User: The target is bacterial translation initiation factor IF-1, and the binder is an antibody Fv.

Target: MAKEDAIEVDGVVQEALPNAMFRVELQNGHEVLAHISGKMRKFYIRILPGDRVKVELSPYDLKRGRITYRMK

Starting design: VH: QITLKESGPTLVKPTQTLTLTCTFSGFSLDTPGLLLSWIRQPPGKALEWLASIRGDGKKFNNPSLKSRLTVTKDTSKNQVVLTMTNMDPVDTATYYCARSGTDVGTFGVFAVWGQGTLVTVSS VL: DIQMTQSPSSLSTSVGDRVTITCRASQGINNFLAWYQQKPGKAPKLLIYAASNLHSGVASRFSGSGSGTDFTFTISSLQPEDVATYFCQQFYALPFTFGQGTKLEIK

Structure prediction before any mutation:
């Protein structure tokens, strides 16, 4: 059984914060804090305000998301 | 306890501007993640989301009505105001204000509603 | 915009019966779906959020299921006070959109 499947939503980065954290506005208008995924960090993916991203939301931390993909 | 109440005119003529006020109590409009919304329902028809204001002041309007809608807040009076220009008989509806939750699973889910106010647009 | 389509438009059944109402989204919305009950002349009442979570104070005979595009709302044993119109709503993306409603009556 998939344990509390992660929910993926689209968002737009509003602000870069310290410690590789970002403020992201989701497509429903909700604003969340998100960090980049380990894979994106490993490949030095730069995230800037205005970037469109996919954010993974964990059932174990509904206040923070994880940026898994930067859309062009 | 949280309460919301809509107030404003109940009869408006075509082309006039509608101004509705949502007066609330039991919460702060500045709460992080809060969303207060205007939603209308024409008689016998589906609910239609109109506009929202988020706790940080960010505003959202339904694109189908974007040029007609203005939402503002007055934190000193615990009020949110909707202005809708160029009213037409098709805008006849019950107008509600509603409050959503603040978490990812409840943002945009309206647990608290005002009683609604019927606005009739006719000559 | 995400269109929400409910089925059936109306339903007449007996006290004690199981009631099932469906809601279909025009695109995937994960579990970002809520169900409301509305009685004539009253504001909507939230019953279920995030597809399956019962809102505080709502009777346990109400339930919801589904994800993606297809959602089901169930009343396990219909009661007289359940006569109302029921709506689904997606909260996945702006603009928030609602189903057209299902009018539930007792035969």
């Amino acid at each position: 059984m998939a344990k509390e499947d992660a929910i993926e939503v689209d968002g737009v980065v509003q602000e870069a914060l310290p410690n590789a954290m970002f403020r992201v506005e989701l497509q429903n208008g909700h604003e969340v804090l998100a960090h980049i995924s380990g894979k994106m960090r490993k490949f030095y993916i730069r995230i800037l305000p205005g970037d469109r991203v996919k954010v993974e939301l964990s059932p174990y931390d509904l206040k923070r998301g994880r940026i898994t993909y930067r859309m062009k | 306890q949280i309460t919301l109440k809509e107030s404003g005119p109940t009869l408006v003529k075509p082309t006039q501007t509608l101004t509705l006020t949502c007066t609330f109590s039991g919460f702060s409009l500045d709460t992080p993640g809060l969303l207060l919304s205007w939603i209308r329902q024409p008689p016998g028809k589906a609910l239609e989301w109109l506009a929202s204001i988020r706790g940080d002041g960010k505003k959202f309007n339904n694109p189908s009505l974007k040029s007609r809608l203005t939402v503002t807040k007055d934190t000193s009076k615990n009020q949110v105001v909707l202005t809708m220009t160029n009213m037409d008989p098709v805008d006849t509806a019950t107008y509600y204000c509603a409050r959503s939750g603040t978490d990812v699973g409840t943002f945009g889910v309206f647990a608290v509603w005002g009683q609604g106010t019927l606005v009739t647009v006719s000559s | 915009d995400i269109q929400m389509t409910q089925s059936p438009s109306s339903l007449s059944t007996s006290v004690g019966d199981r009631v099932t109402i469906t809601c279909r989204a025009s695109q995937g919305i994960n579990n970002f779906l809520a169900w409301y009950q509305q009685k004539p002349g009253k504001a909507p009442k939230l019953l279920i959020y995030a597809a399956s979570n019962l809102h505080s104070g709502v009777a346990s005979r109400f339930s919801g299921s589904g994800s993606g595009t297809d959602f089901t709302f169930t009343i396990s044993s219909l009661q007289p006070e359940d006569v109302a119109t029921y709506f689904c709503q997606q909260f996945y993306a702006l603009p928030f959109t609602f189903g057209q409603g299902t009018k539930l009556e007792i035969k």

Where is the site?

Model: It covers target strands and loops at I7 to V9, E25 to E31 and L57 to K63. Binder residues carry HC or LC for heavy or light chain, numbered sequentially along each; unprefixed residues are the target's. All structures and binding effects here are computed, not measured.

User: What happens with HC R54K and LC L94F?

Model: HC R54, in CDR-H2, forms salt bridges with E25 and E31 and hydrogen-bonds to the G29 backbone. LC L94, in CDR-L3, shares a backbone hydrogen bond with Q27 and touches N28. This design is expected to be a weaker binder than the start, which stays the parent. Phenylalanine adds contact with G29, but lysine makes neither salt bridge. Either substitution could be responsible.

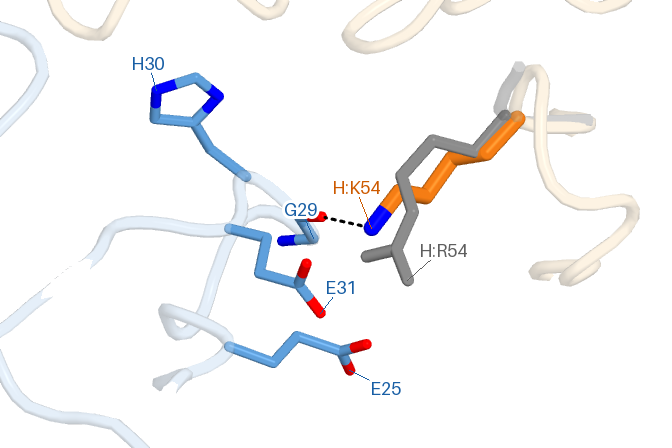
HC R54K appears with target E25, G29, H30 and E31, the old side chain gray, the new orange and the target blue. The close-ups each come from a single predicted structure, whose polar contacts are dashed; only those that persist from model to model count as bonds in the text.

User: And LC F91Y with LC A93L?

Model: In CDR-L3, the LC F91 backbone hydrogen-bonds to N28, and LC A93 rests against Q27. A weaker binder is expected, so neither is kept. Both contacts persist, leaving the decline unexplained.

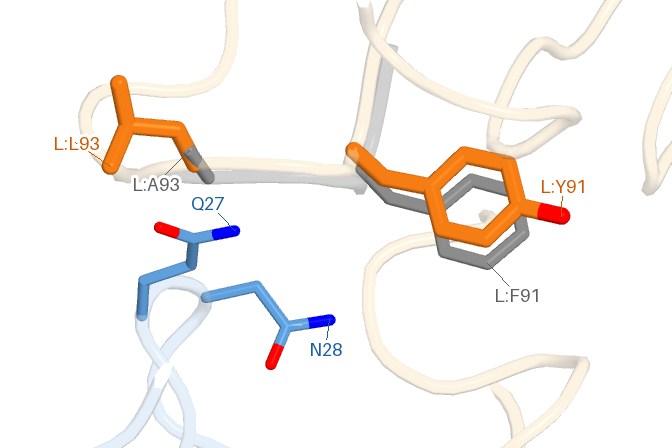
LC A93L and LC F91Y appear with target Q27 and N28.

User: What about HC G105L with LC F91Y?

Model: HC G105, in CDR-H3, has no steady contact, while LC F91 bonds to N28. The design is expected to be a stronger binder and becomes the parent. Leucine meets L62, and tyrosine keeps the backbone bond. Added hydrophobic packing plausibly helps, though its effect is not isolated.

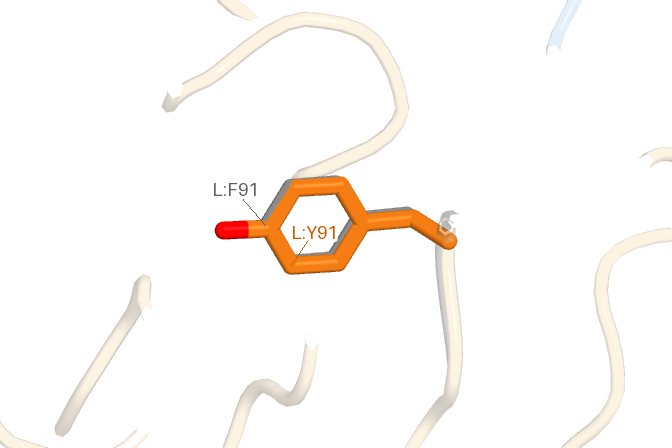
LC F91Y is shown, with no target residue near enough to draw.

User: How do HC D103E and HC V104E fare?

Model: Both original CDR-H3 residues touch L62, and HC V104 also meets H30 and L57. Expect a much weaker binder than the parent. HC E103 has no steady contact, and HC E104 only grazes L62. This largely hydrophobic patch probably accommodates extra charge poorly.

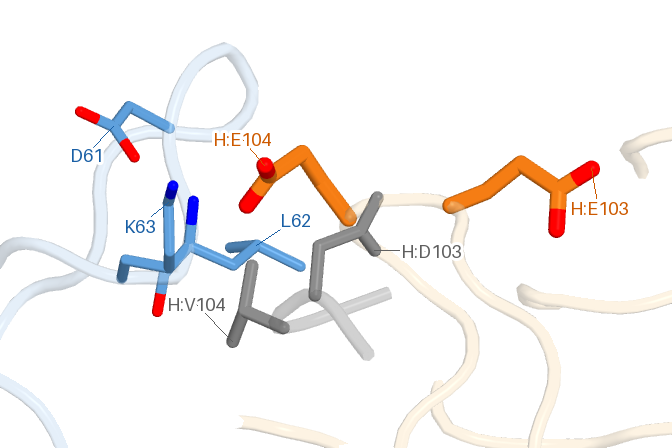
HC V104E and HC D103E appear with target D61, L62 and K63, the old binder overlaid on the new pose.

User: What about HC F107Q and LC F32V?

Model: HC F107, in CDR-H3, lies across N28, G29 and H30, while LC F32, in CDR-L1, covers I7 and V9. The result is expected to be a weaker binder. Valine keeps both partners, but glutamine retains only H30. The pose shifts, with HC V104 leaving H30 and reaching K63. Losing the broad ring at HC 107 may be the cost.

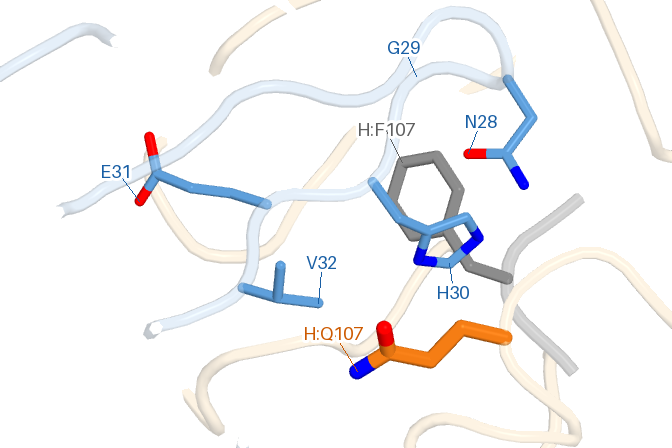
HC F107Q appears with target N28 through V32.

User: And HC L34M, HC V104S and LC L94H together?

Model: HC L34, in CDR-H1, has no steady contact. HC V104 touches H30, L57 and L62, and LC L94 engages Q27 and N28. This design is expected to be a stronger binder, and all three carry forward. Serine trades packing for hydrogen bonds with H30 and the L62 backbone. Histidine and the HC F107 backbone each gain a bond to N28, while methionine stays out of contact. The added bonds probably help, but no single substitution can take the credit.

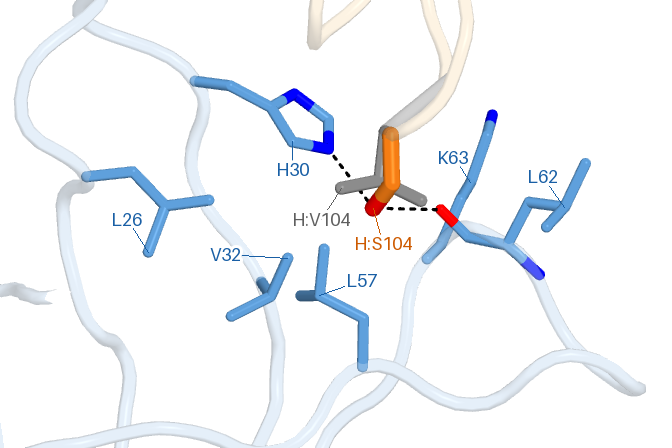
HC V104S appears with target residues including H30, L57 and L62.

User: What do HC R54N and HC F107T do?

Model: HC R54 pairs with E25 and E31, and HC F107 spans N28 to H30. A much weaker binder is expected. Asparagine has no steady partner, threonine engages only H30, and HC S104 loses a bond to H30. Giving up both charge pairing and aromatic packing likely explains it.

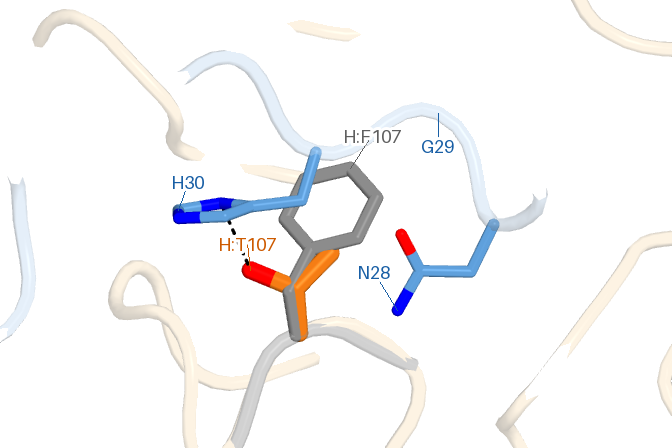
HC F107T appears with target N28, G29 and H30.

User: How about HC R54G with LC N31W?

Model: HC R54 holds both glutamates and G29, whereas LC N31, in CDR-L1, just brushes I7. This too is expected to be a much weaker binder. Glycine loses those contacts, and backbone bonds involving N28 and E8 disappear elsewhere. Tryptophan settles against I7 and HC K58 picks up E31, apparently too little to compensate.

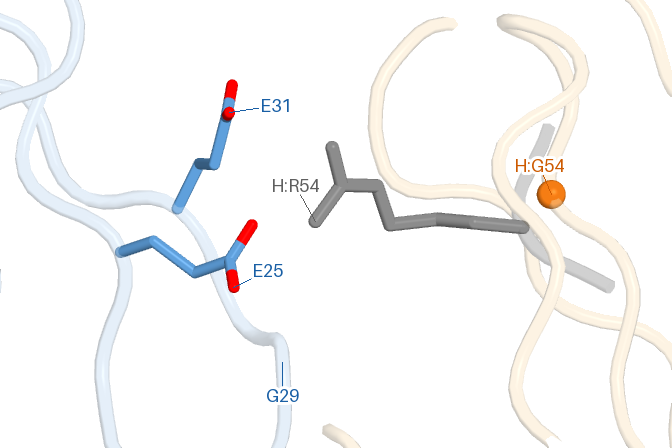
HC R54G appears with target E25, G29 and E31.

User: What about HC S104W and LC H94L?

Model: HC S104 hydrogen-bonds with H30 and L62, and LC H94 with Q27 and N28. The design is expected to be a stronger binder, making it the parent. Tryptophan lies against I7, L57, S58, P59 and L62, bonds to the D61 backbone, and keeps its own backbone bonds to H30 and L62. The restored leucine gives up a bond to N28. The large indole probably suits this patch by combining packing with hydrogen bonding, although both substitutions may contribute.

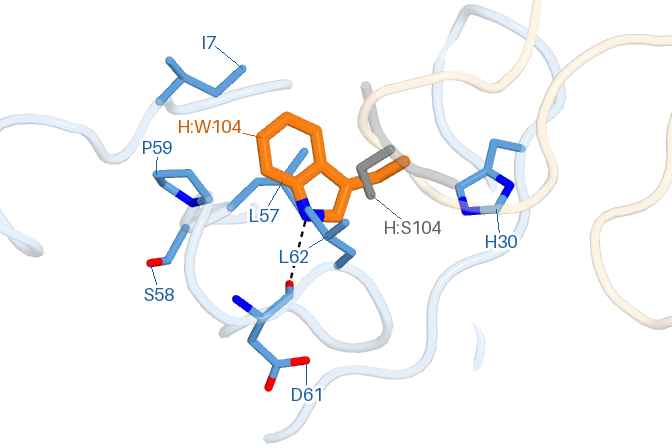
HC S104W appears with target I7, H30, L57, S58, P59, D61 and L62.

User: And HC R54H with LC N30S?

Model: HC R54 bridges E25 and E31, and LC N30, in CDR-L1, bonds to the E8 backbone. Expect a weaker binder. Histidine makes no steady contact, serine merely skims I7, and HC W104 loses its backbone bond with L62. The shorter side chains probably cannot reach the old partners.

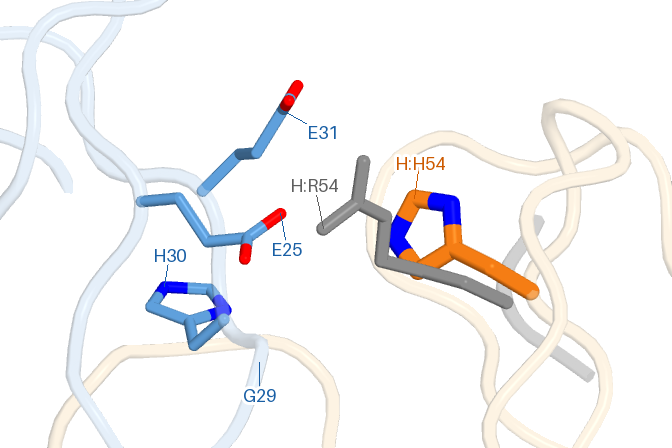
HC R54H appears with target E25, G29, H30 and E31.

User: What follows from HC D103Q, HC W104P and HC F107G?

Model: HC D103 touches L62, HC W104 covers the patch around L57, and HC F107 spans N28 to H30. The combination is expected to be a much weaker binder. Glutamine keeps L62, proline meets L62, K63 and R64, and glycine offers only a backbone bond to N28. New backbone bonds to H30 seemingly cannot replace two aromatic side chains.

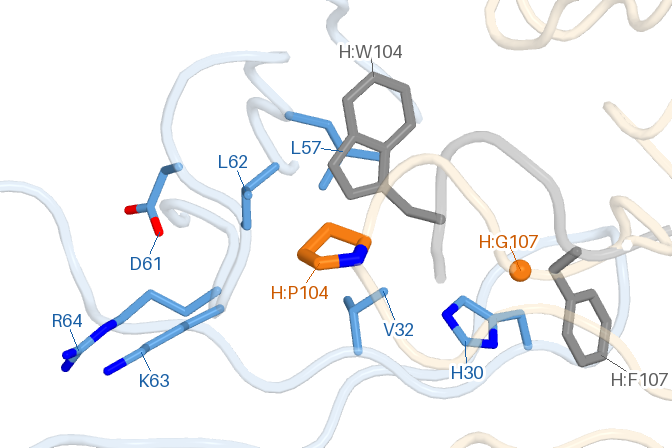
HC W104P and HC F107G appear with target residues including H30, L57, L62, K63 and R64.

User: How do HC R54E and HC F107N fare?

Model: The arginine pairs with E25 and E31, and the phenylalanine covers N28 to H30. Again, a much weaker binder is expected. HC E54 has no steady contact, plausibly because the target's glutamates repel it, and asparagine touches only H30.

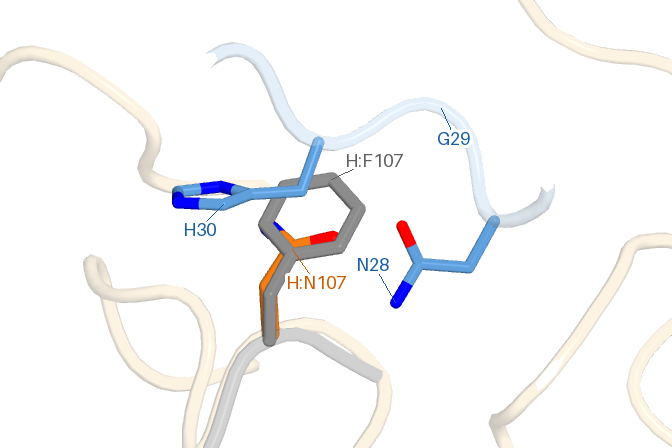
HC F107N appears with target N28, G29 and H30.

User: What about HC R54K with LC Y91N?

Model: HC R54 engages E25, E31 and G29, and the LC Y91 backbone bonds to N28. Binding is expected to be about the same, so the parent stays. The G29 and N28 bonds survive, but both salt bridges go. They may be dispensable when a long, positive side chain remains, or LC Y91N may offset their loss.

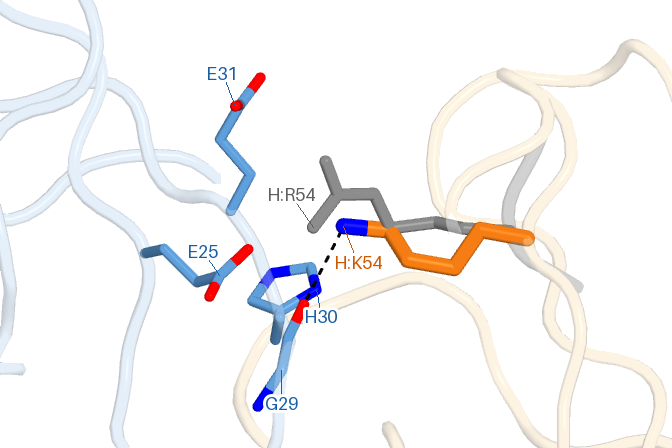
HC R54K appears with target E25, G29, H30 and E31.

User: And LC N30R with LC A93T?

Model: LC N30 bonds to the E8 backbone, and LC A93 touches Q27. This is expected to be a comparable binder, and the parent is retained. Arginine adds packing against I7 and threonine a bond to the Q27 backbone, but LC Y92 loses its Q27 bond and LC F96 leaves N28. Gains and losses may cancel.

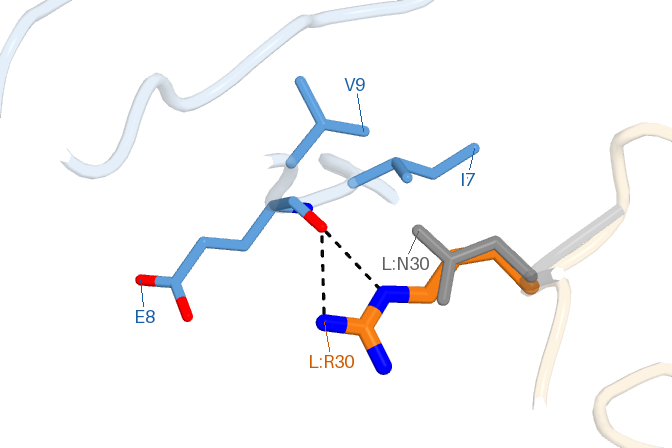
LC N30R appears with target I7, E8 and V9.

User: What do HC R54H, HC W104T and HC F107S do?

Model: The original residues engage the glutamate pair, the L57 patch and N28 to H30, respectively. The design is expected to be a much weaker binder. Histidine only grazes G29 to E31, threonine holds just L57 and L62, and serine only H30. Thinning all three contact areas is the likely cause.

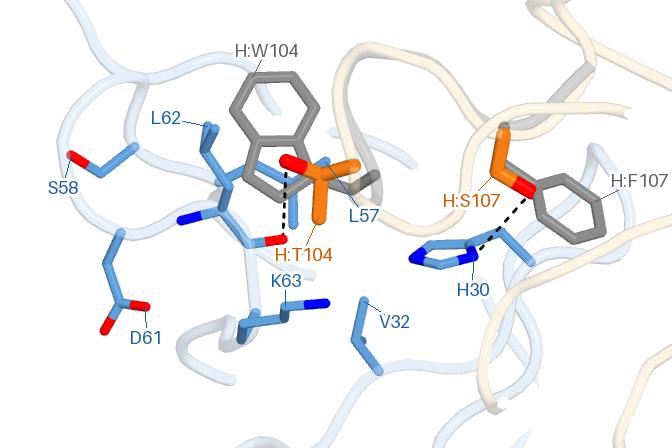
HC W104T and HC F107S appear with target residues including H30, L57 and L62.

User: Which design is best overall?

Model: The one carrying HC L34M, HC V104W, HC G105L and LC F91Y. It is expected to be a much stronger binder than the start, and its interface is confidently predicted.

Final design: VH: QITLKESGPTLVKPTQTLTLTCTFSGFSLDTPGMLLSWIRQPPGKALEWLASIRGDGKKFNNPSLKSRLTVTKDTSKNQVVLTMTNMDPVDTATYYCARSGTDWLTFGVFAVWGQGTLVTVSS VL: DIQMTQSPSSLSTSVGDRVTITCRASQGINNFLAWYQQKPGKAPKLLIYAASNLHSGVASRFSGSGSGTDFTFTISSLQPEDVATYFCQQYYALPFTFGQGTKLEIK

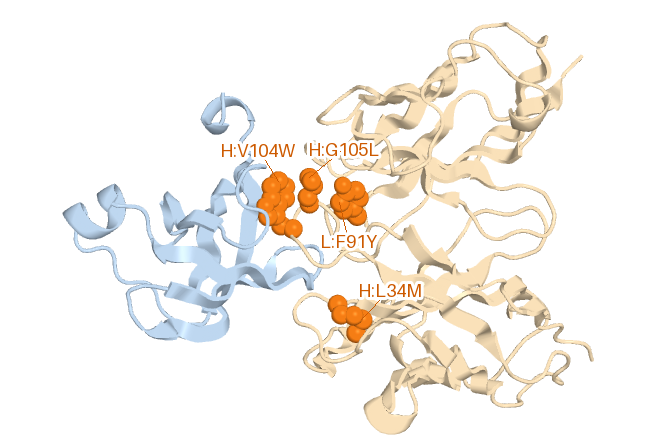
The final complex shows the target in pale blue, the binder in pale orange and the substituted side chains as orange spheres.

User: What does this target want from a binder?

Model: The predictions favor a hydrophobic CDR-H3: tryptophan at HC 104 against I7, L57 and L62, leucine at HC 105 beside L62, and phenylalanine at HC 107 across N28 to H30. Hydrogen-bonding serine also appears workable at HC 104. Near E25 and E31, they favor a long, positive side chain at HC 54, with arginine reaching both and HC K58 also pairing with E25. LC F32 covers I7 and V9, while LC 91 to 94 hold Q27 and N28, partly through backbone bonds that survive several substitutions.

They disfavor glutamate at HC 104, short or acidic residues at HC 54, and losing the ring at HC 107. Because the substitutions come in groups, each preference remains an inference.